Nanobody mutations at the surface of a DUF4253 protein

A tyrosine on a beta strand marked the middle of the binding site, with a phenylalanine and several aliphatic side chains nearby and acidic residues toward the edges. The target was a DUF4253 domain-containing protein from Gammaproteobacteria, and the binder was a nanobody.

Target sequence: MGLDISFVACPRDEIMEMGVFRKVNALLQWVNTYVMTVENCAYIPISKEDLEKLQGTLNQLTTDNCQELFPTQEGFFYGSTEYDECYWEDVQAIKEWLDKTLAEFDFGEEMLFFSAWW

Starting nanobody: QVQLVESGGGLVQPGGSLRLSCAASGFPLSNDTMIWVRQAPGKGPEWIAYIFKDTTIFRDDSTKGRFTISRDNAKNTLYLQMTSLKPEDTALYYCARIQPSPSRRYYRGPGTQVTVSS

All structures were computed, and each effect below reflects how a prediction rated the interface, with nothing measured. Residues are numbered sequentially along each chain, without an antibody numbering scheme. Every mutation was in the binder, and each trial was built on and compared with the best design so far.

1. The first trial changed arginine 104 to glycine in the CDR3 loop. Arg104 had formed a salt bridge with target Glu17 and rested against target Ile15, sharing a backbone hydrogen bond with it. Predicted stability was about the same, and the starting design was kept. Gly104 only grazed target Ile15 and Tyr43, but binder Tyr106 gained a contact with target Arg12, which may have offset the loss.

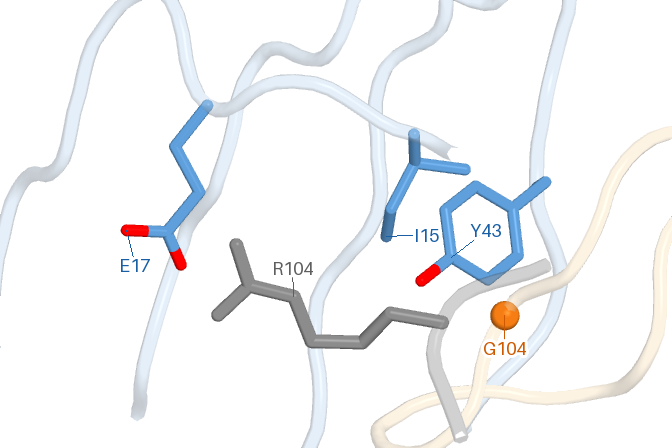
Arginine 104 (gray) to glycine (orange), with target Ile15, Glu17 and Tyr43 in blue. These views use one predicted model apiece and draw its polar contacts as dashes; a bond that most other predictions lack is treated as absent in the text.

2. Arginine 104 to tyrosine put an aromatic ring in place of the charge beside target Ile15 and Glu17. This was predicted to destabilize the complex. No reliable binding geometry emerged. Since glycine had been tolerated, the rigid ring was a likelier cause than the missing charge.

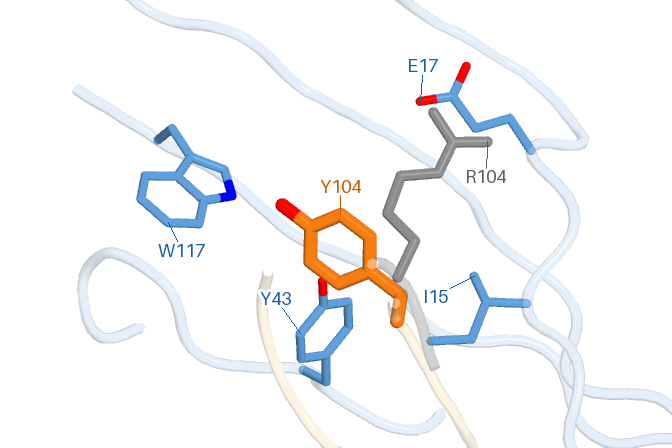
Arginine 104 to tyrosine, with target Ile15, Glu17, Tyr43 and Trp117.

3. Arginine 104 to valine offered the same target residues a short, branched side chain. Predicted stability hardly moved, so arginine stayed. Val104 lay against target Ile15 and Tyr43, again suggesting that the salt bridge was dispensable.

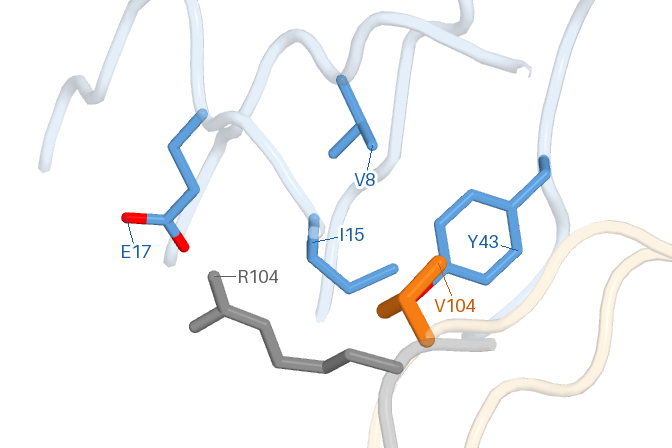
Arginine 104 to valine, with target Val8, Ile15, Glu17 and Tyr43.

4. In CDR1, isoleucine 35 to tryptophan enlarged a side chain that had touched target Phe113. The predicted effect was destabilizing. The binder could not be placed with confidence, perhaps because the indole needed more room than the site offered.

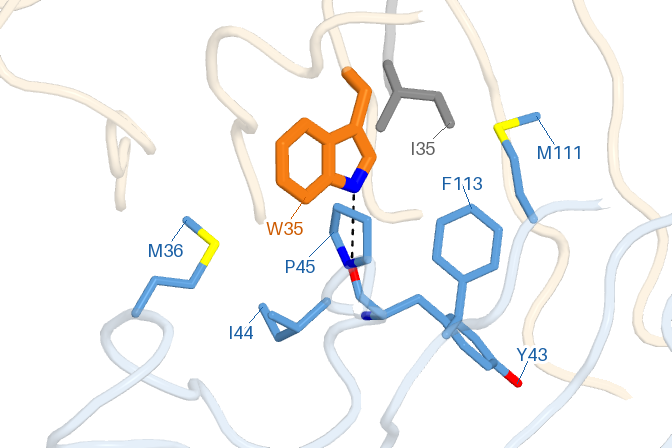
Isoleucine 35 to tryptophan, with target Met36, Tyr43, Met111 and Phe113.

5. Isoleucine 98 to tryptophan altered a CDR3 residue nestled against target Ile15, Tyr43 and Phe113. The mutation was predicted to destabilize the complex. Its contacts were uncertain, but a double ring could plausibly have crowded this hydrophobic cluster.

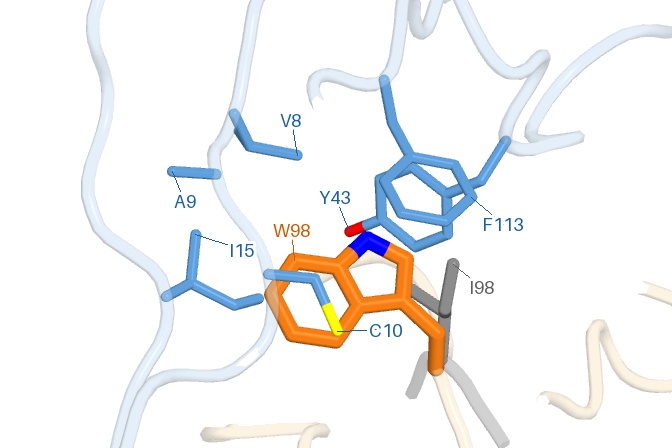
Isoleucine 98 to tryptophan, with target Val8, Ile15, Tyr43 and Phe113.

6. Isoleucine 98 to serine presented those three target residues with a small polar group. The model predicted destabilization and gave no dependable pose. Serine probably left the two target rings poorly covered, so reducing bulk could be costly too.

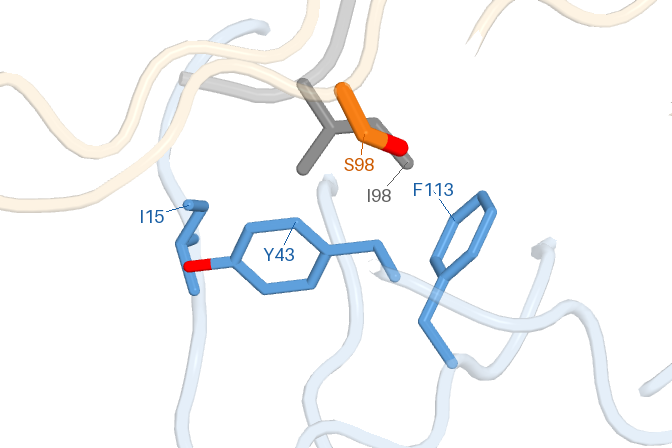
Isoleucine 98 to serine, with target Ile15, Tyr43 and Phe113.

7. Isoleucine 35 to methionine exchanged the branched neighbor of target Phe113 for a longer, flexible one. The exchange was predicted to destabilize the complex, and the binding mode was unresolved. Together with trial 4, this suggested that shape mattered here as well as hydrophobicity.

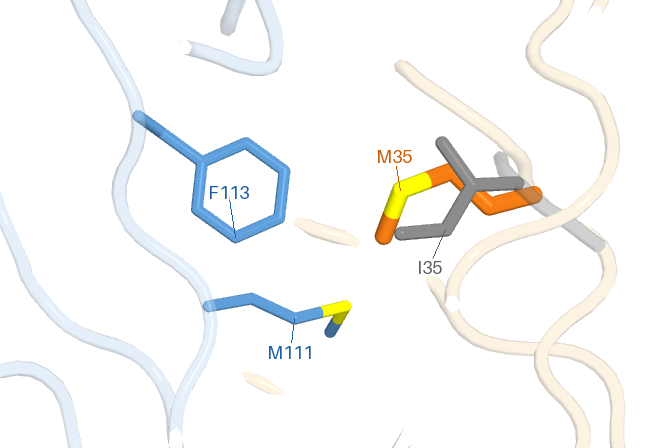
Isoleucine 35 to methionine, with target Met111 and Phe113.

8. Tyrosine 106 to phenylalanine removed a hydroxyl from CDR3. Tyr106 had leaned on target Cys10 and Asp13, with a backbone hydrogen bond to the latter. The complex was predicted to be destabilized, and no trustworthy pose remained. The original contacts did not explain this, since that bond did not involve the hydroxyl.

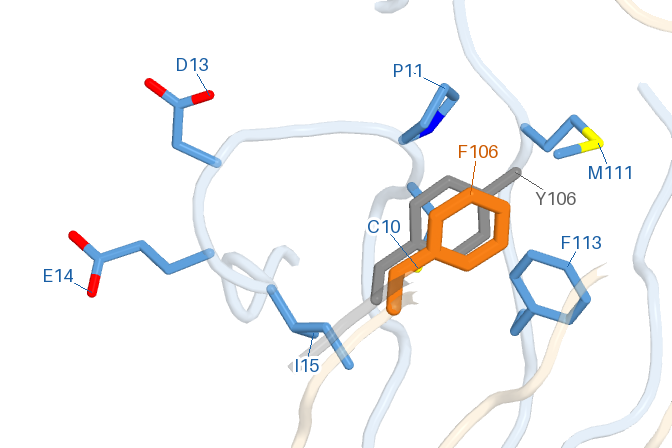
Tyrosine 106 to phenylalanine, with target Cys10, Pro11, Asp13 and Ile15.

9. This trial combined isoleucine 98 to tyrosine, at the target's hydrophobic cluster, with tyrosine 106 to tryptophan, beside target Cys10 and Asp13. Together they were predicted to destabilize the complex. The geometry was uncertain, and although added bulk was a plausible cause, neither mutation could be singled out.

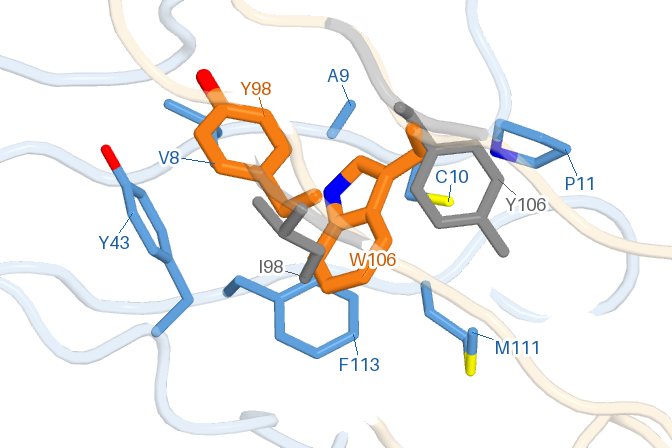
Isoleucine 98 to tyrosine and tyrosine 106 to tryptophan, with target Cys10, Tyr43, Met111 and Phe113.

10. Proline 100 to asparagine replaced a CDR3 residue that had rested on target Tyr43. It was predicted to stabilize the complex and was carried forward. Asn100 touched target Cys41 and Tyr43, hydrogen bonding to the Cys41 backbone and to Tyr43. An amide can donate and accept hydrogen bonds, so it probably satisfied polar groups that proline could not.

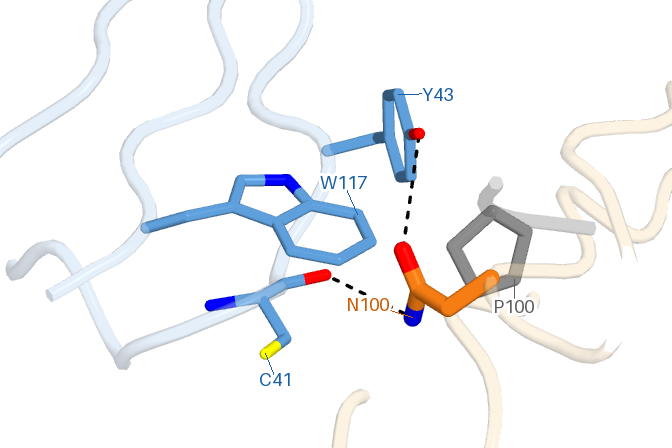
Proline 100 to asparagine, with target Cys41, Tyr43 and Trp117.

11. Glutamine 99 to aspartate changed the adjacent CDR3 residue, which had only brushed target Ile15. A large destabilization was predicted. Asp99 scarcely reached target Tyr43, while binder Asn100 lost both hydrogen bonds and its packing against that tyrosine. The shorter, charged side chain may have shifted the loop, showing how a residue with little contact can matter through its neighbor.

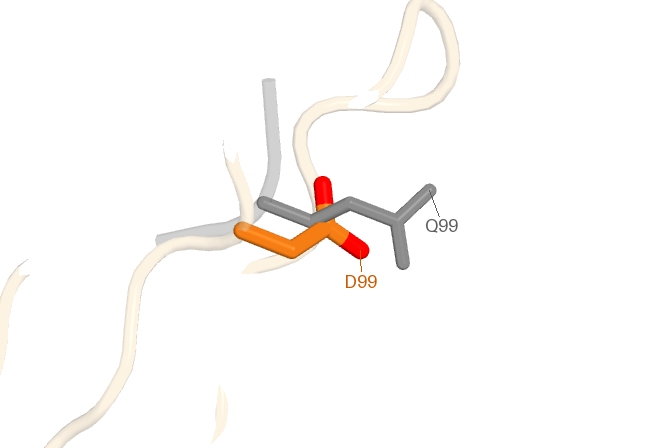
Glutamine 99 to aspartate, with no target residue near enough to draw.

12. Isoleucine 35 to methionine, next to target Phe113, was paired with tyrosine 106 to aspartate, next to target Cys10 and Asp13. The pair was predicted to destabilize the complex severely, leaving no credible pose. Met35 had already been unfavorable alone, and Asp106 may have added repulsion from target Asp13 while giving up the ring's packing.

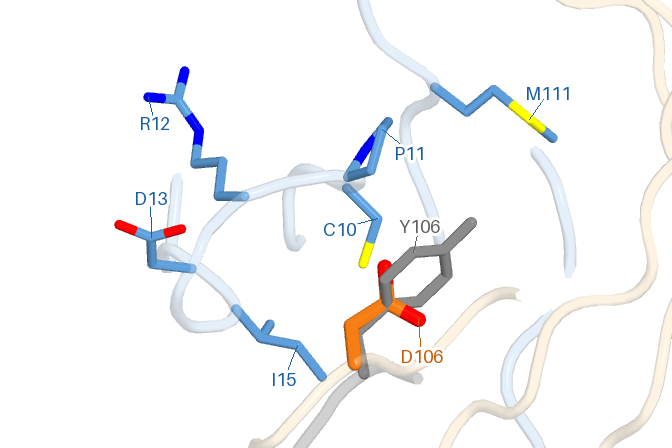
Tyrosine 106 to aspartate, with target Cys10, Arg12, Asp13 and Ile15.

13. Phenylalanine 58 to isoleucine, in CDR2, came with isoleucine 98 to leucine. Phe58 had made no lasting contact, whereas Ile98 touched target Tyr43 and Phe113. The combination was predicted to stabilize the complex greatly and became the best design so far. Ile58 also lacked a steady partner, and Leu98 met the same two rings, so the contacts did not explain the gain. Leucine branches farther from the backbone and may have fitted better, but this trial could not divide the credit.

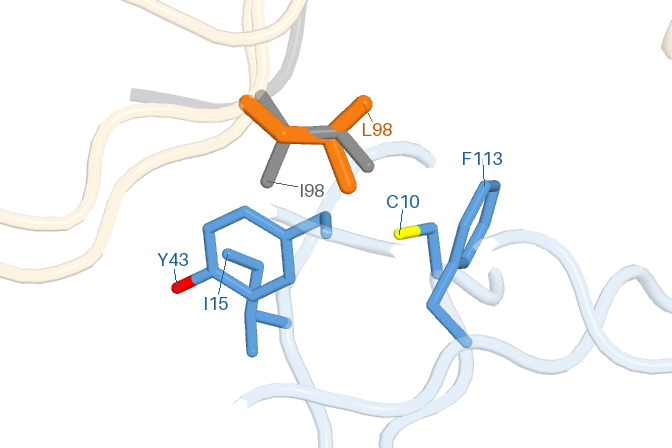
Isoleucine 98 to leucine, with target Cys10, Ile15, Tyr43 and Phe113.

14. Isoleucine 57 to lysine changed a CDR2 residue lying against target Met36. The prediction was a stabilized complex, and the mutation was retained. Lys57 kept that contact and hydrogen bonded to the backbone of target Val35. Elsewhere, binder Lys53 gained a hydrogen bond to the target Asn40 backbone, and binder Arg104 reached target Tyr43. Lysine probably suited the spot because its hydrocarbon stem could pack while its amine reached a carbonyl.

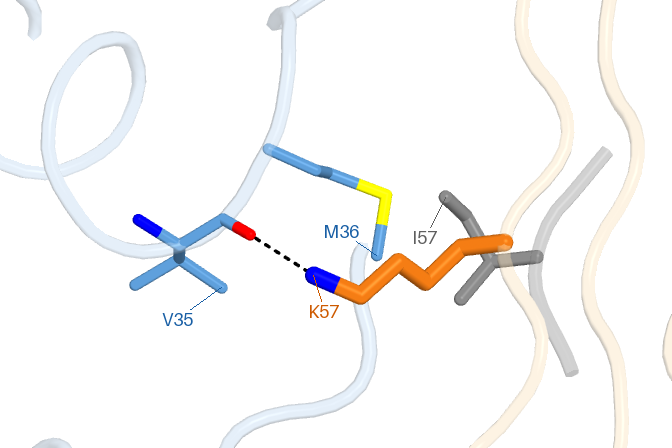
Isoleucine 57 to lysine, with target Val35 and Met36.

15. Leucine 98 to arginine was tried with glutamine 99 to methionine. Leu98 had contacted target Tyr43 and Phe113, and the Gln99 backbone by now hydrogen bonded to that tyrosine. These mutations were predicted to destabilize the complex strongly. No clear pose was found. Burying a charge in the hydrophobic cluster was a likely penalty, though Met99 may also have disturbed the loop.

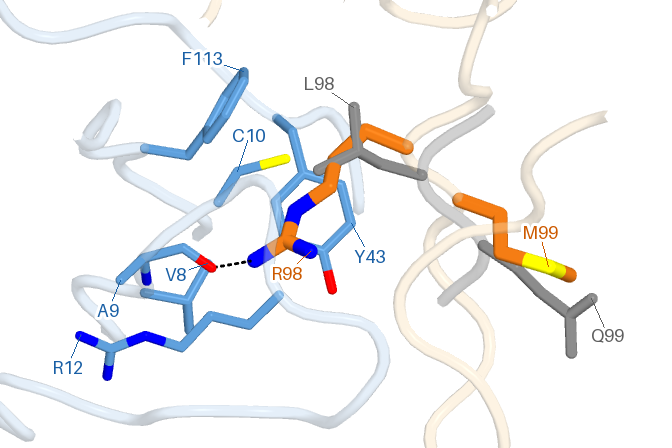
Leucine 98 to arginine and glutamine 99 to methionine, with target Cys10, Arg12, Tyr43 and Phe113.

16. Lysine 53 to glutamine, in CDR2, accompanied asparagine 100 to serine. Lys53 had touched target Glu39 and bonded to the target Asn40 backbone; Asn100 had touched target Cys41 and Tyr43, bonding to the latter. Predicted stability was essentially unchanged, and neither mutation was kept. Gln53 only skimmed Glu39, while Ser100 contacted Cys41 and hydrogen bonded to its backbone, possibly making up for the lost bonds.

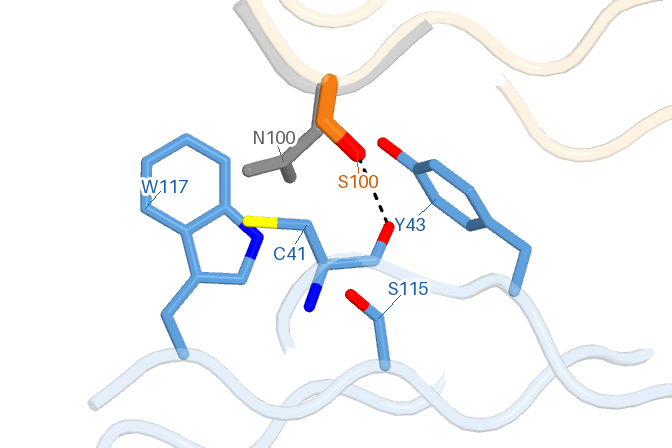
Asparagine 100 to serine, with target Cys41, Tyr43, Ser115 and Trp117.

17. Leucine 98 to isoleucine restored the original side chain against target Tyr43 and Phe113. The reversal was predicted to destabilize the complex, so leucine stayed. Ile98 still met both rings, but binder Gln99 lost its backbone hydrogen bond to target Tyr43, and binder Arg108 lost contact with target Asp13. New contacts from binder Pro45 to target Glu109 and binder Phe52 to target Cys41 apparently did not compensate. This isolated a benefit of leucine, perhaps in positioning CDR3, while the contribution of Ile58 remained unknown.

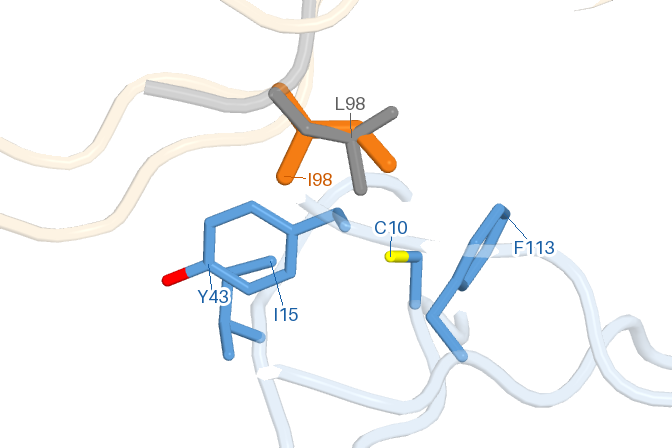
Leucine 98 to isoleucine, with target Cys10, Ile15, Tyr43 and Phe113.

The best design overall came from trial 14 and carried Lys57, Ile58, Leu98 and Asn100. Together these mutations were predicted to stabilize the complex greatly relative to the start.

Final nanobody: QVQLVESGGGLVQPGGSLRLSCAASGFPLSNDTMIWVRQAPGKGPEWIAYIFKDTTKIRDDSTKGRFTISRDNAKNTLYLQMTSLKPEDTALYYCARLQNSPSRRYYRGPGTQVTVSS

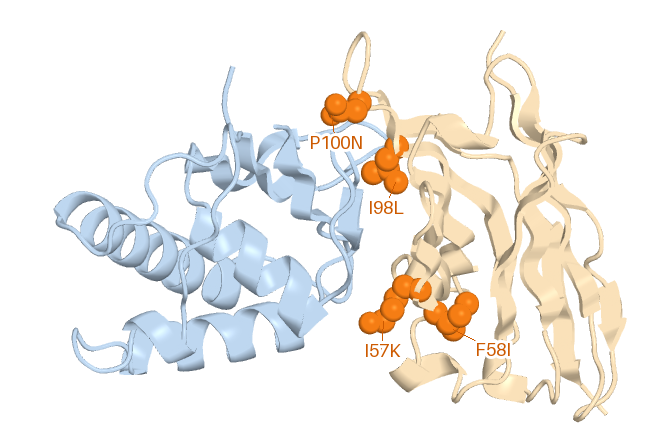
The final complex, with the target pale blue, the binder pale orange and the side chains that differ from the start as orange spheres.

The predictions favored medium-sized, branched hydrophobic residues against target Tyr43 and Phe113: leucine at binder position 98 and isoleucine at 35. Around this core they favored a small hydrogen-bonding residue at 100, lysine at 57 to reach the target backbone, and keeping Gln99 and Tyr106. Binder Thr33, Tyr50, Phe52, Thr55 and several framework residues also formed the modelled interface but were never varied. Position 104 tolerated arginine, glycine or valine. The predictions argued against tyrosine at 104, tryptophan or methionine at 35, bulky or polar residues at 98, aspartate at 99, and even the loss of a hydroxyl at 106.